User: My target is a steroid-binding protein from Kickxellaceae: MSSQKFTLRELQNYTGERKGERILLGLNGKVYDVSTGASFYGPGNGYSVFAGRDSTVGLARGSLLRSEMPGPGDAPTTMDRLSETEQKAALSWETRLKQKYPVVGVLVKESPEKEDQEEDQDEEPESS

The starting design is this nanobody: EVQLVESGGGVVQPGGSLRLSCAASGFNLHFFMMSWVRQAPGKGPEWVSSIMAPLDLEMYADSVKGRFTISRDNSKNTLYLQMNSLRPEDTALYYCAKDRRGRGVIERSSQGTLVTVSS

Folding the sequences together gives this model.
């Protein structure tokens, strides 16, 4: 897979709120371009909360609560944080998204924020 | 104008079945998470079930799991709740909602349909 790497901080810029901006969402470590699905994911629409976010937990649980999604400095959600039923749901979503939307990247964790971030690299991913 | 109209409620004996309908107008329910909520006399609202497009992922409260089935017909813009093995504690006003938060936090915008389960 030849893919761009996205931190959650970088991903949050792709909500479709700005003219011409793609709508991206994360699921199970992959980033999907869901721009053609704006009726679901676009601003003001039913699933817009997932735009620009790691949607793994929300899609797996049927939750639209932003508080259940990792923030820009957090690590992407891994499947071991989900129940067996939720993992099956997340995999089913992955299958459906892959059939409909291109994968354009992978989620990566940001450098640790609580450690000496400045020491280990001066420039960081785009701020949130 | 967004409208949701429930029907199918009634009086039924324990162990019986009912099918509730929720006809939507003013929006396409396919693009939204839709939920059933019930409110028993003297109690606060209780989330019952949700369906999340486009997967049609069905979710149920533990108290109804295995007995109730949520579904929808996008061509009729209608949500359904099939209720089997009904119990007296299922007695409530049932209403559907466009679920903006998930997990049953729902602003009621409809009258609902009354289900009474009594011997």
């Amino acid at each position: 897979m030849s893919s761009q790497k996205f931190t959650l901080r970088e991903l949050q810029n792709y909500t479709g709120e700005r003219k011409g901006e793609r709508i991206l969402l994360g699921l199970n470590g992959k980033v999907y371009d869901v721009s053609t699905g704006a009726s679901f994911y676009g601003p003001g629409n039913g699933y817009s909360v997932f735009a620009g976010r790691d949607s793994t937990v929300g899609l797996a649980r049927g939750s639209l609560l932003r508080s259940e999604m990792p923030g820009p400095g957090d690590a992407p959600t891994t499947m071991d944080r989900l129940s067996e039923t939720e993992q099956k749901a997340a995999l089913s979503w992955e299958t459906r998204l892959k059939q409909k939307y291109p994968v354009v990247g992978v989620l990566v964790k940001e450098s640790p924020e609580k450690e000496d971030q400045e020491e280990d690299q001066d420039e960081e991913p785009e701020s949130s | 104008e967004v409208q949701l109209v429930e029907s199918g409620g009634g009086v039924v004996q324990p162990g019986g079945s009912l099918r509730l309908s929720c006809a939507a107008s003013g929006f396409n329910l396919h693009f939204f998470m839709m939920s059933w909520v019930r409110q028993a006399p003297g109690k606060g609202p209780e989330w019952v079930s949700s369906i999340m497009a486009p997967l049609d992922l069905e979710m149920y409260a533990d108290s109804v799991k295995g007995r109730f089935t949520i579904s929808r017909d996008n061509s009729k813009n209608t949500l359904y709740l099939q209720m089997n093995s009904l119990r007296p504690e299922d007695t409530a006003l049932y209403y559907c909602a466009k679920d903006r938060r998930g997990r049953g936090v729902i602003e009621r915008s409809s009258q609902g349909t009354l289900v009474t389960v009594s011997s």

How does it sit on the target?

Advisor: The structures and outcomes here are all computed, with no binding measurements behind them. Numbering runs sequentially along each chain, without an antibody scheme.

In the binder's CDR1, His30 and Phe31 lie against target Phe40, Phe32 meets target Gly46, and Met33 reaches target Tyr47, Gly62 and Leu64. CDR2, from Met52 to Leu55, covers a patch that includes target Phe40, Tyr47 and Trp93. Binder Arg101 and Arg103 run along the target between Ser63 and Glu68.

User: Round 1 is F32Y/L57Y. Binder Phe32 rests on target Gly46, and Leu57 only grazes target Trp93. Is the variant predicted to bind less or more avidly than the start?

Advisor: More avidly, by prediction, so it becomes the parent sequence. Tyr32 keeps the Gly46 contact, while Tyr57 lies against target Ala89, Trp93 and Arg96. The larger ring at 57 may cover that helix better, though the two edits cannot be credited separately.

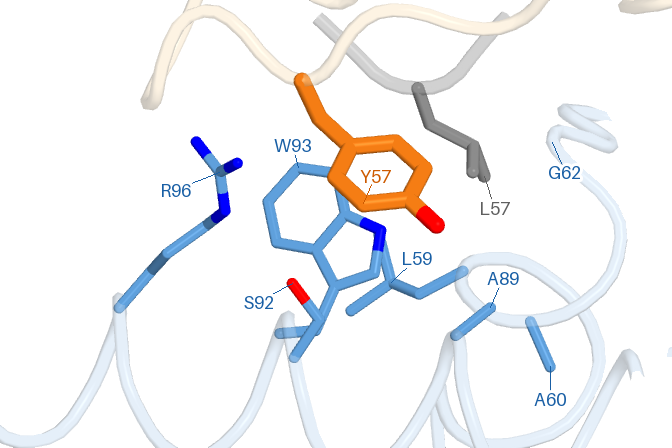
L57Y is shown with the old side chain in gray, the new one in orange, and target residues including Ala89, Trp93 and Arg96 in blue. Here and below, any dashes link polar atoms that lie close in one sampled model; the text counts only contacts that most of the models share.

User: Round 2 is P54D, at a proline that touches target Phe40 and Tyr41. What happens to binding?

Advisor: Predicted binding goes down sharply, and the edit is dropped. No reliable pose emerges, so there are no new contacts to inspect. A charged aspartate is probably costly to bury against aromatic rings, and the loop also loses proline's rigidity.

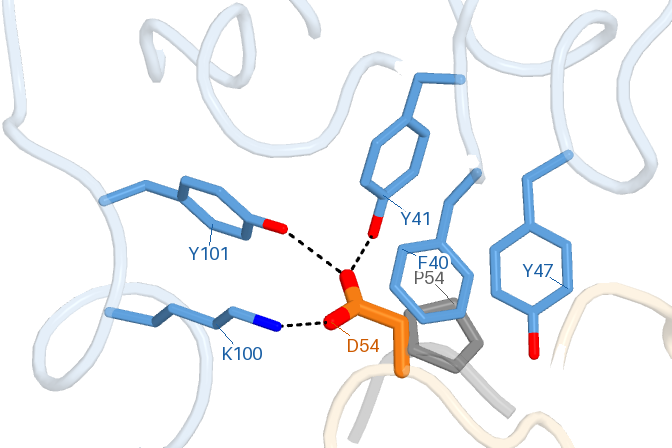
P54D is shown near target Phe40, Tyr41 and Tyr47.

User: In round 3, R100L replaces a CDR3 arginine that just brushes target Leu64. Do you estimate that it strengthens, weakens or preserves binding?

Advisor: Roughly preserves it, by this estimate, and the parent sequence keeps Arg100. Leucine makes equally little contact with Leu64, although binder Met33 picks up target Gly62. Position 100 seems too peripheral for this swap to matter.

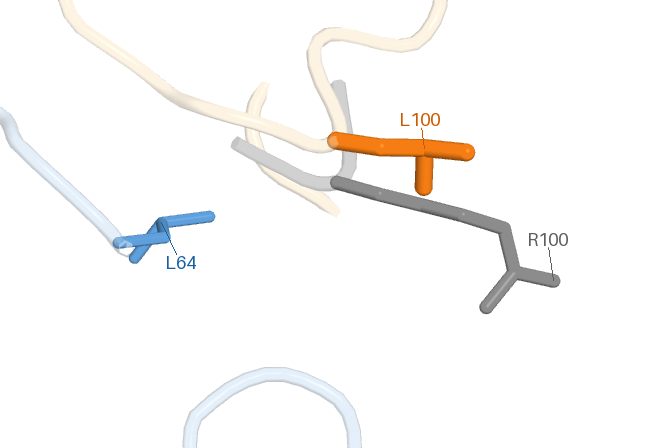
R100L is shown with target Leu64.

User: Round 4 is M52T/L55I. Binder Met52 nestles among target Tyr47, Phe50, Gly62 and Trp93. Binder Leu55 touches target Trp93, Arg96 and Leu97, and its backbone hydrogen-bonds to Arg96. What does the pair do to affinity?

Advisor: It greatly lowers predicted affinity, so neither edit is kept. The binder cannot be placed with confidence. Short, polar threonine may leave methionine's hydrophobic pocket underfilled, but this round alone cannot say which edit is responsible.

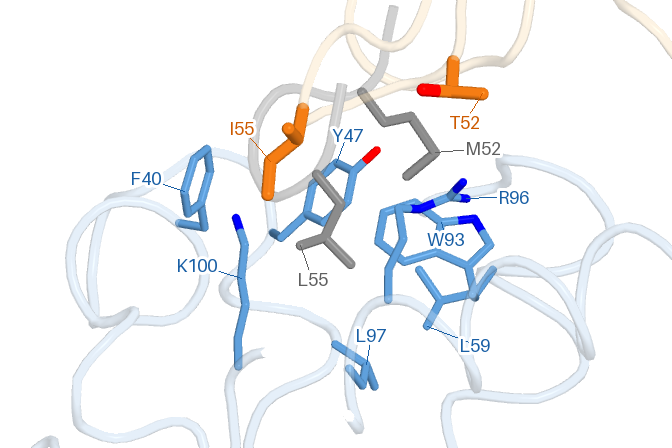
M52T/L55I is shown among target Tyr47, Trp93, Arg96 and Leu97.

User: Round 5 is P54D/Y57F. The proline sits on target Phe40 and Tyr41, the tyrosine on target Ala89, Trp93 and Arg96. Should I expect less or more avid binding than with the parent sequence?

Advisor: Far less avid, as modelled, and the parent sequence stands. There is no trustworthy pose. P54D does the same alone, so this says little about Phe57.

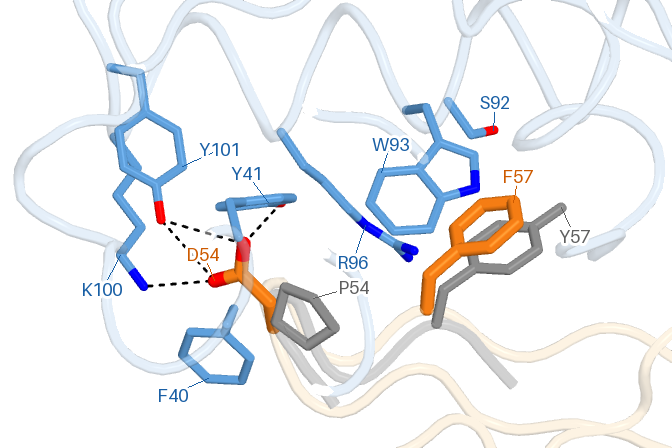
P54D/Y57F is shown with target Phe40, Tyr41, Trp93 and Arg96.

User: Round 6 is A53P. The alanine contacts target Phe40 and Tyr47, with a hydrogen bond from its backbone to Tyr47. What happens to binding?

Advisor: It is predicted to go up, and Pro53 joins the parent sequence. The bond to Tyr47 survives, though alanine's packing is lost. Binder Tyr57 now hydrogen-bonds to the backbone of target Ala60 and touches Gly62, and binder Leu55 gains target Ser92. Binder Met33 and Leu55 lose their backbone hydrogen bonds. With such mixed changes, one plausible reason is that proline stiffens CDR2 in a shape that suits the site.

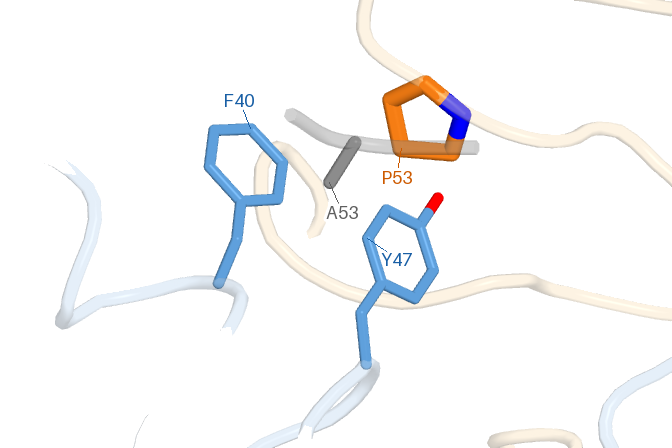
A53P is shown beside target Phe40 and Tyr47.

User: Round 7 is Y57F. Besides bonding to target Ala60, the tyrosine touches Gly62 and Ala89. What is your best estimate of the effect on binding?

Advisor: It is about preserved, by this estimate, and Tyr57 stays. Phenylalanine retains only the Ala89 contact, which suggests that the hydroxyl's hydrogen bond adds little.

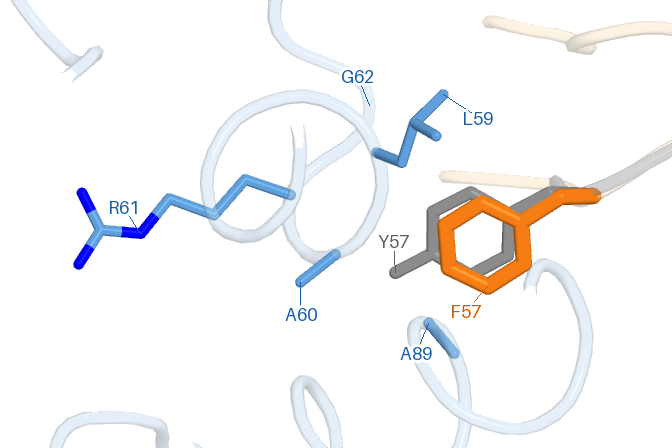
Y57F is shown near target Ala60, Gly62 and Ala89.

User: In round 8, H30I changes a histidine lying against target Phe40. What does that do to affinity?

Advisor: It lowers computed affinity, so His30 remains. Isoleucine hardly reaches Phe40, and binder Tyr57 loses its bond to target Ala60 and its contact with Gly62. A flat ring may fit against Phe40 better than a branched chain does.

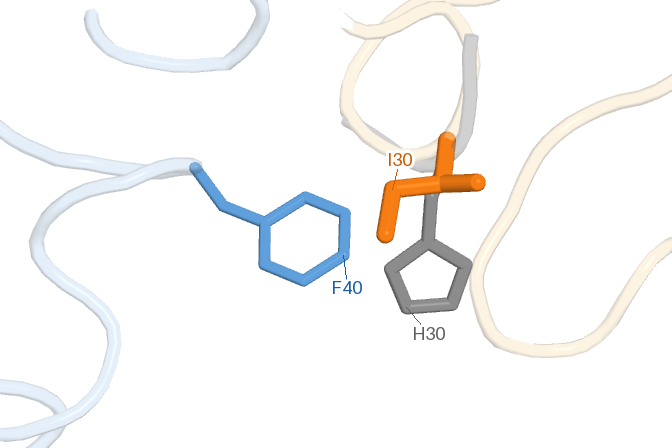
H30I is shown with target Phe40.

User: Round 9 is M33Y/P53I. Binder Met33 touches target Leu64, and the Pro53 backbone bonds to target Tyr47. Is the modelled binding less or more avid?

Advisor: Much less avid in the model, and both edits are discarded. No dependable pose is found. Tyrosine could crowd the target loop and isoleucine could reshape CDR2, but their effects are entangled here.

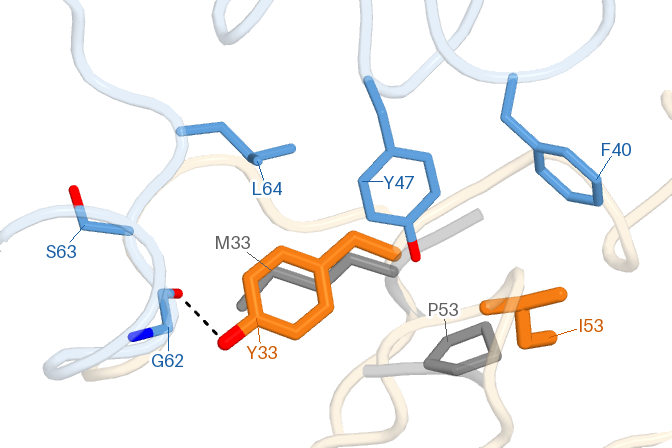
M33Y/P53I is shown among target Phe40, Tyr47 and Leu64.

User: Round 10 is M52Y, where methionine contacts target Tyr47, Phe50, Gly62 and Trp93. What happens to binding?

Advisor: It is predicted to fall steeply, so Met52 stays. The binder's placement becomes uncertain. A pocket that accepts a slim, flexible methionine probably cannot accommodate a rigid ring with a polar tip.

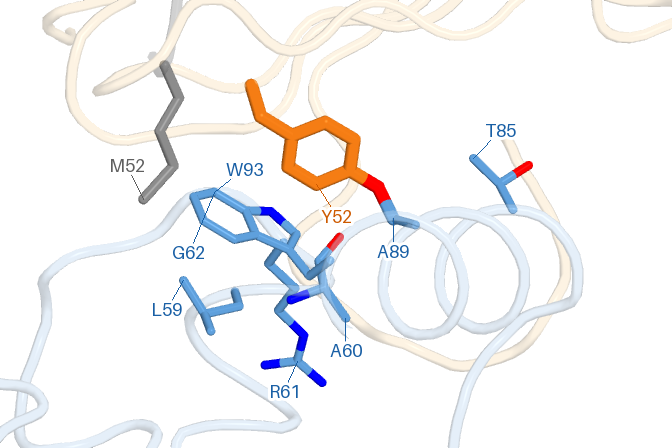
M52Y is shown near target Leu59, Gly62 and Trp93.

User: Round 11 is M33N, at the methionine resting on target Leu64. Would you estimate stronger, weaker or unchanged binding?

Advisor: Far weaker, by this estimate, and the edit is left out. The prediction settles on no convincing pose. Asparagine is shorter and polar, so it likely makes a poor partner for leucine.

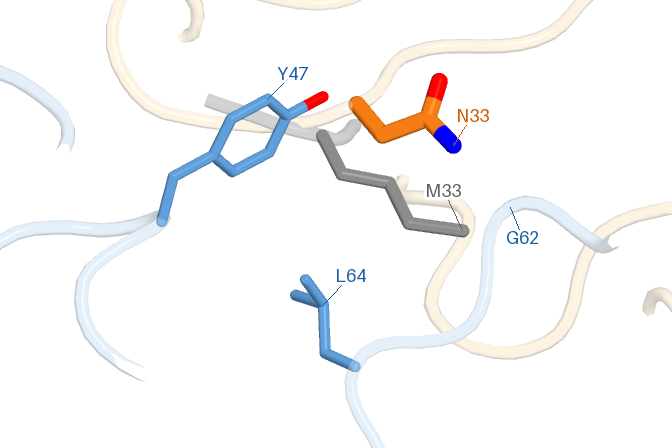
M33N is shown with target Tyr47, Gly62 and Leu64.

User: Round 12 is L55I alone. The leucine lies on target Ser92, Trp93 and Arg96. What does the edit do to affinity?

Advisor: It raises predicted affinity, and Ile55 enters the parent sequence. Isoleucine touches the same residues, while binder Tyr57 loses target Gly62, so the contacts do not explain the gain. The result points to M52T as the trouble in round 4, though the parent sequence differs there.

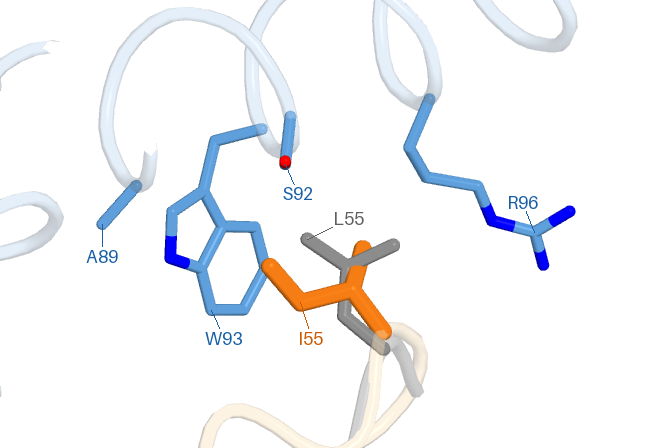
L55I is shown against target Ser92, Trp93 and Arg96.

User: Round 13 is M52F/P53G. Binder Met52 now touches target Tyr47, Gly62 and Trp93, and the Pro53 backbone bonds to Tyr47. Is the variant expected to bind less or more avidly?

Advisor: Far less avidly, by prediction, so the parent sequence is unchanged. Yet Phe52 adds target Phe50 and Leu59, Gly53 keeps the hydrogen bond, and binder Met33 regains target Tyr47, while binder Pro54 loses target Arg96. More contacts need not mean a better design. Glycine may loosen the loop, or the ring may strain the pocket.

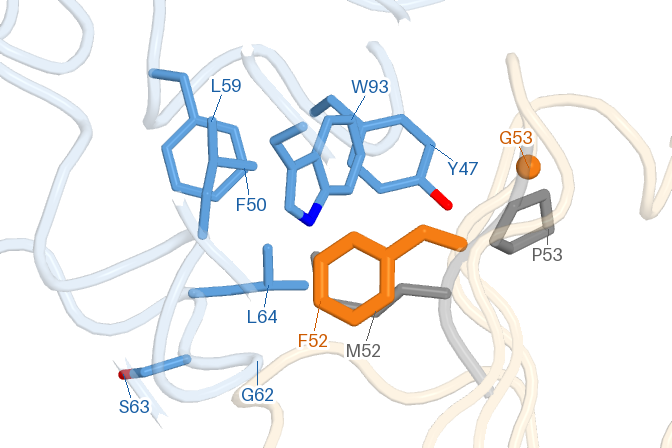
M52F/P53G is shown among target Tyr47, Phe50, Leu59 and Trp93.

User: Round 14 is F31I, at a phenylalanine covering target Ser39 and Phe40. What happens to binding?

Advisor: Computed binding drops a long way, and Phe31 is retained. The variant has no well-defined pose. Isoleucine presumably cannot replace the broad aromatic surface that meets Phe40.

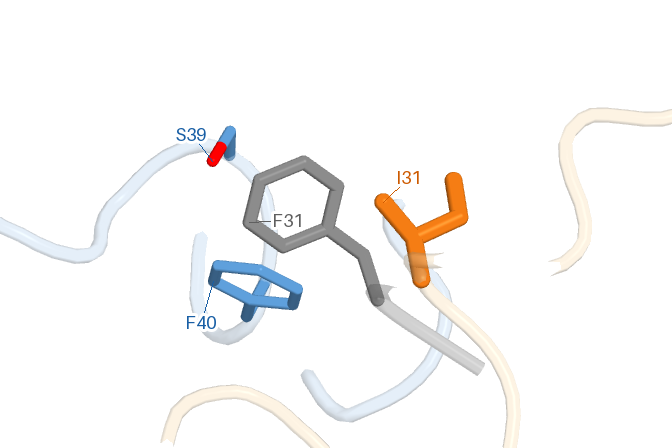
F31I is shown beside target Ser39 and Phe40.

User: Round 15 is M33Y/I55L. The methionine touches target Gly62 and Leu64, the isoleucine target Ser92, Trp93 and Arg96. By your estimate, does this strengthen, weaken or preserve binding?

Advisor: Weakens it greatly, by this estimate, and neither edit is carried forward. No reliable pose results. This variant differs from the round 6 design only by Tyr33, which ties the lost pose to that residue, perhaps because it is too bulky for the target loop.

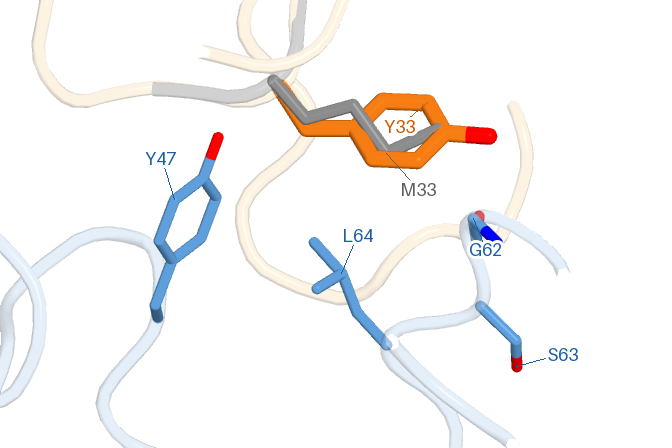
M33Y is shown near target Tyr47, Gly62 and Leu64, with the variant laid onto the earlier design's pose.

User: Which design ranks highest overall?

Advisor: The round 12 design, carrying F32Y/A53P/L55I/L57Y, is predicted to bind far better than the start, with a confidently modelled interface. Its sequence is: EVQLVESGGGVVQPGGSLRLSCAASGFNLHFYMMSWVRQAPGKGPEWVSSIMPPIDYEMYADSVKGRFTISRDNSKNTLYLQMNSLRPEDTALYYCAKDRRGRGVIERSSQGTLVTVSS

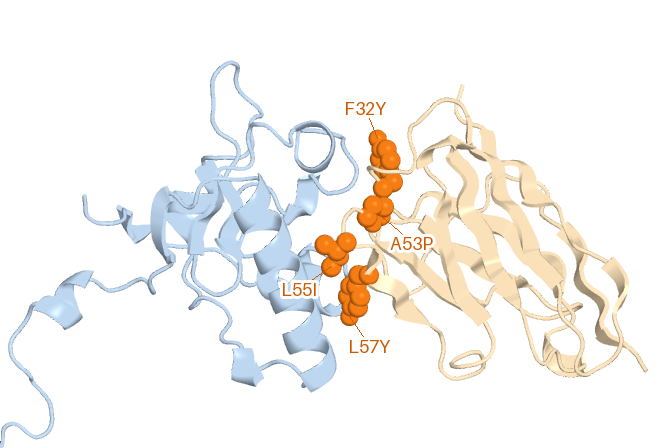
The whole final complex is shown with the target in pale blue, the binder in pale orange, and side chains that differ from the start as orange spheres.

User: What does this target want from a binder?

Advisor: The predictions favor close-fitting, mostly hydrophobic side chains over target Phe40, Tyr47, Leu64 and Trp93. In CDR1, that means rings at 30 and 31 against Phe40, and methionine at 33 against Leu64. In CDR2, they favor flexible methionine at 52, prolines at 53 and 54, and isoleucine over leucine at 55, against the Trp93 helix. Tyrosine and phenylalanine serve about equally at 57, although the gain from Tyr57 is never separated from that of Tyr32. Binder Met59, Arg101 and Arg103 also make contact but are untested, while position 100 tolerates leucine.

The predictions argue against aspartate at 54, isoleucine in place of the rings at 30 or 31, and replacing the methionines at 33 or 52 with bulky aromatic or short polar side chains.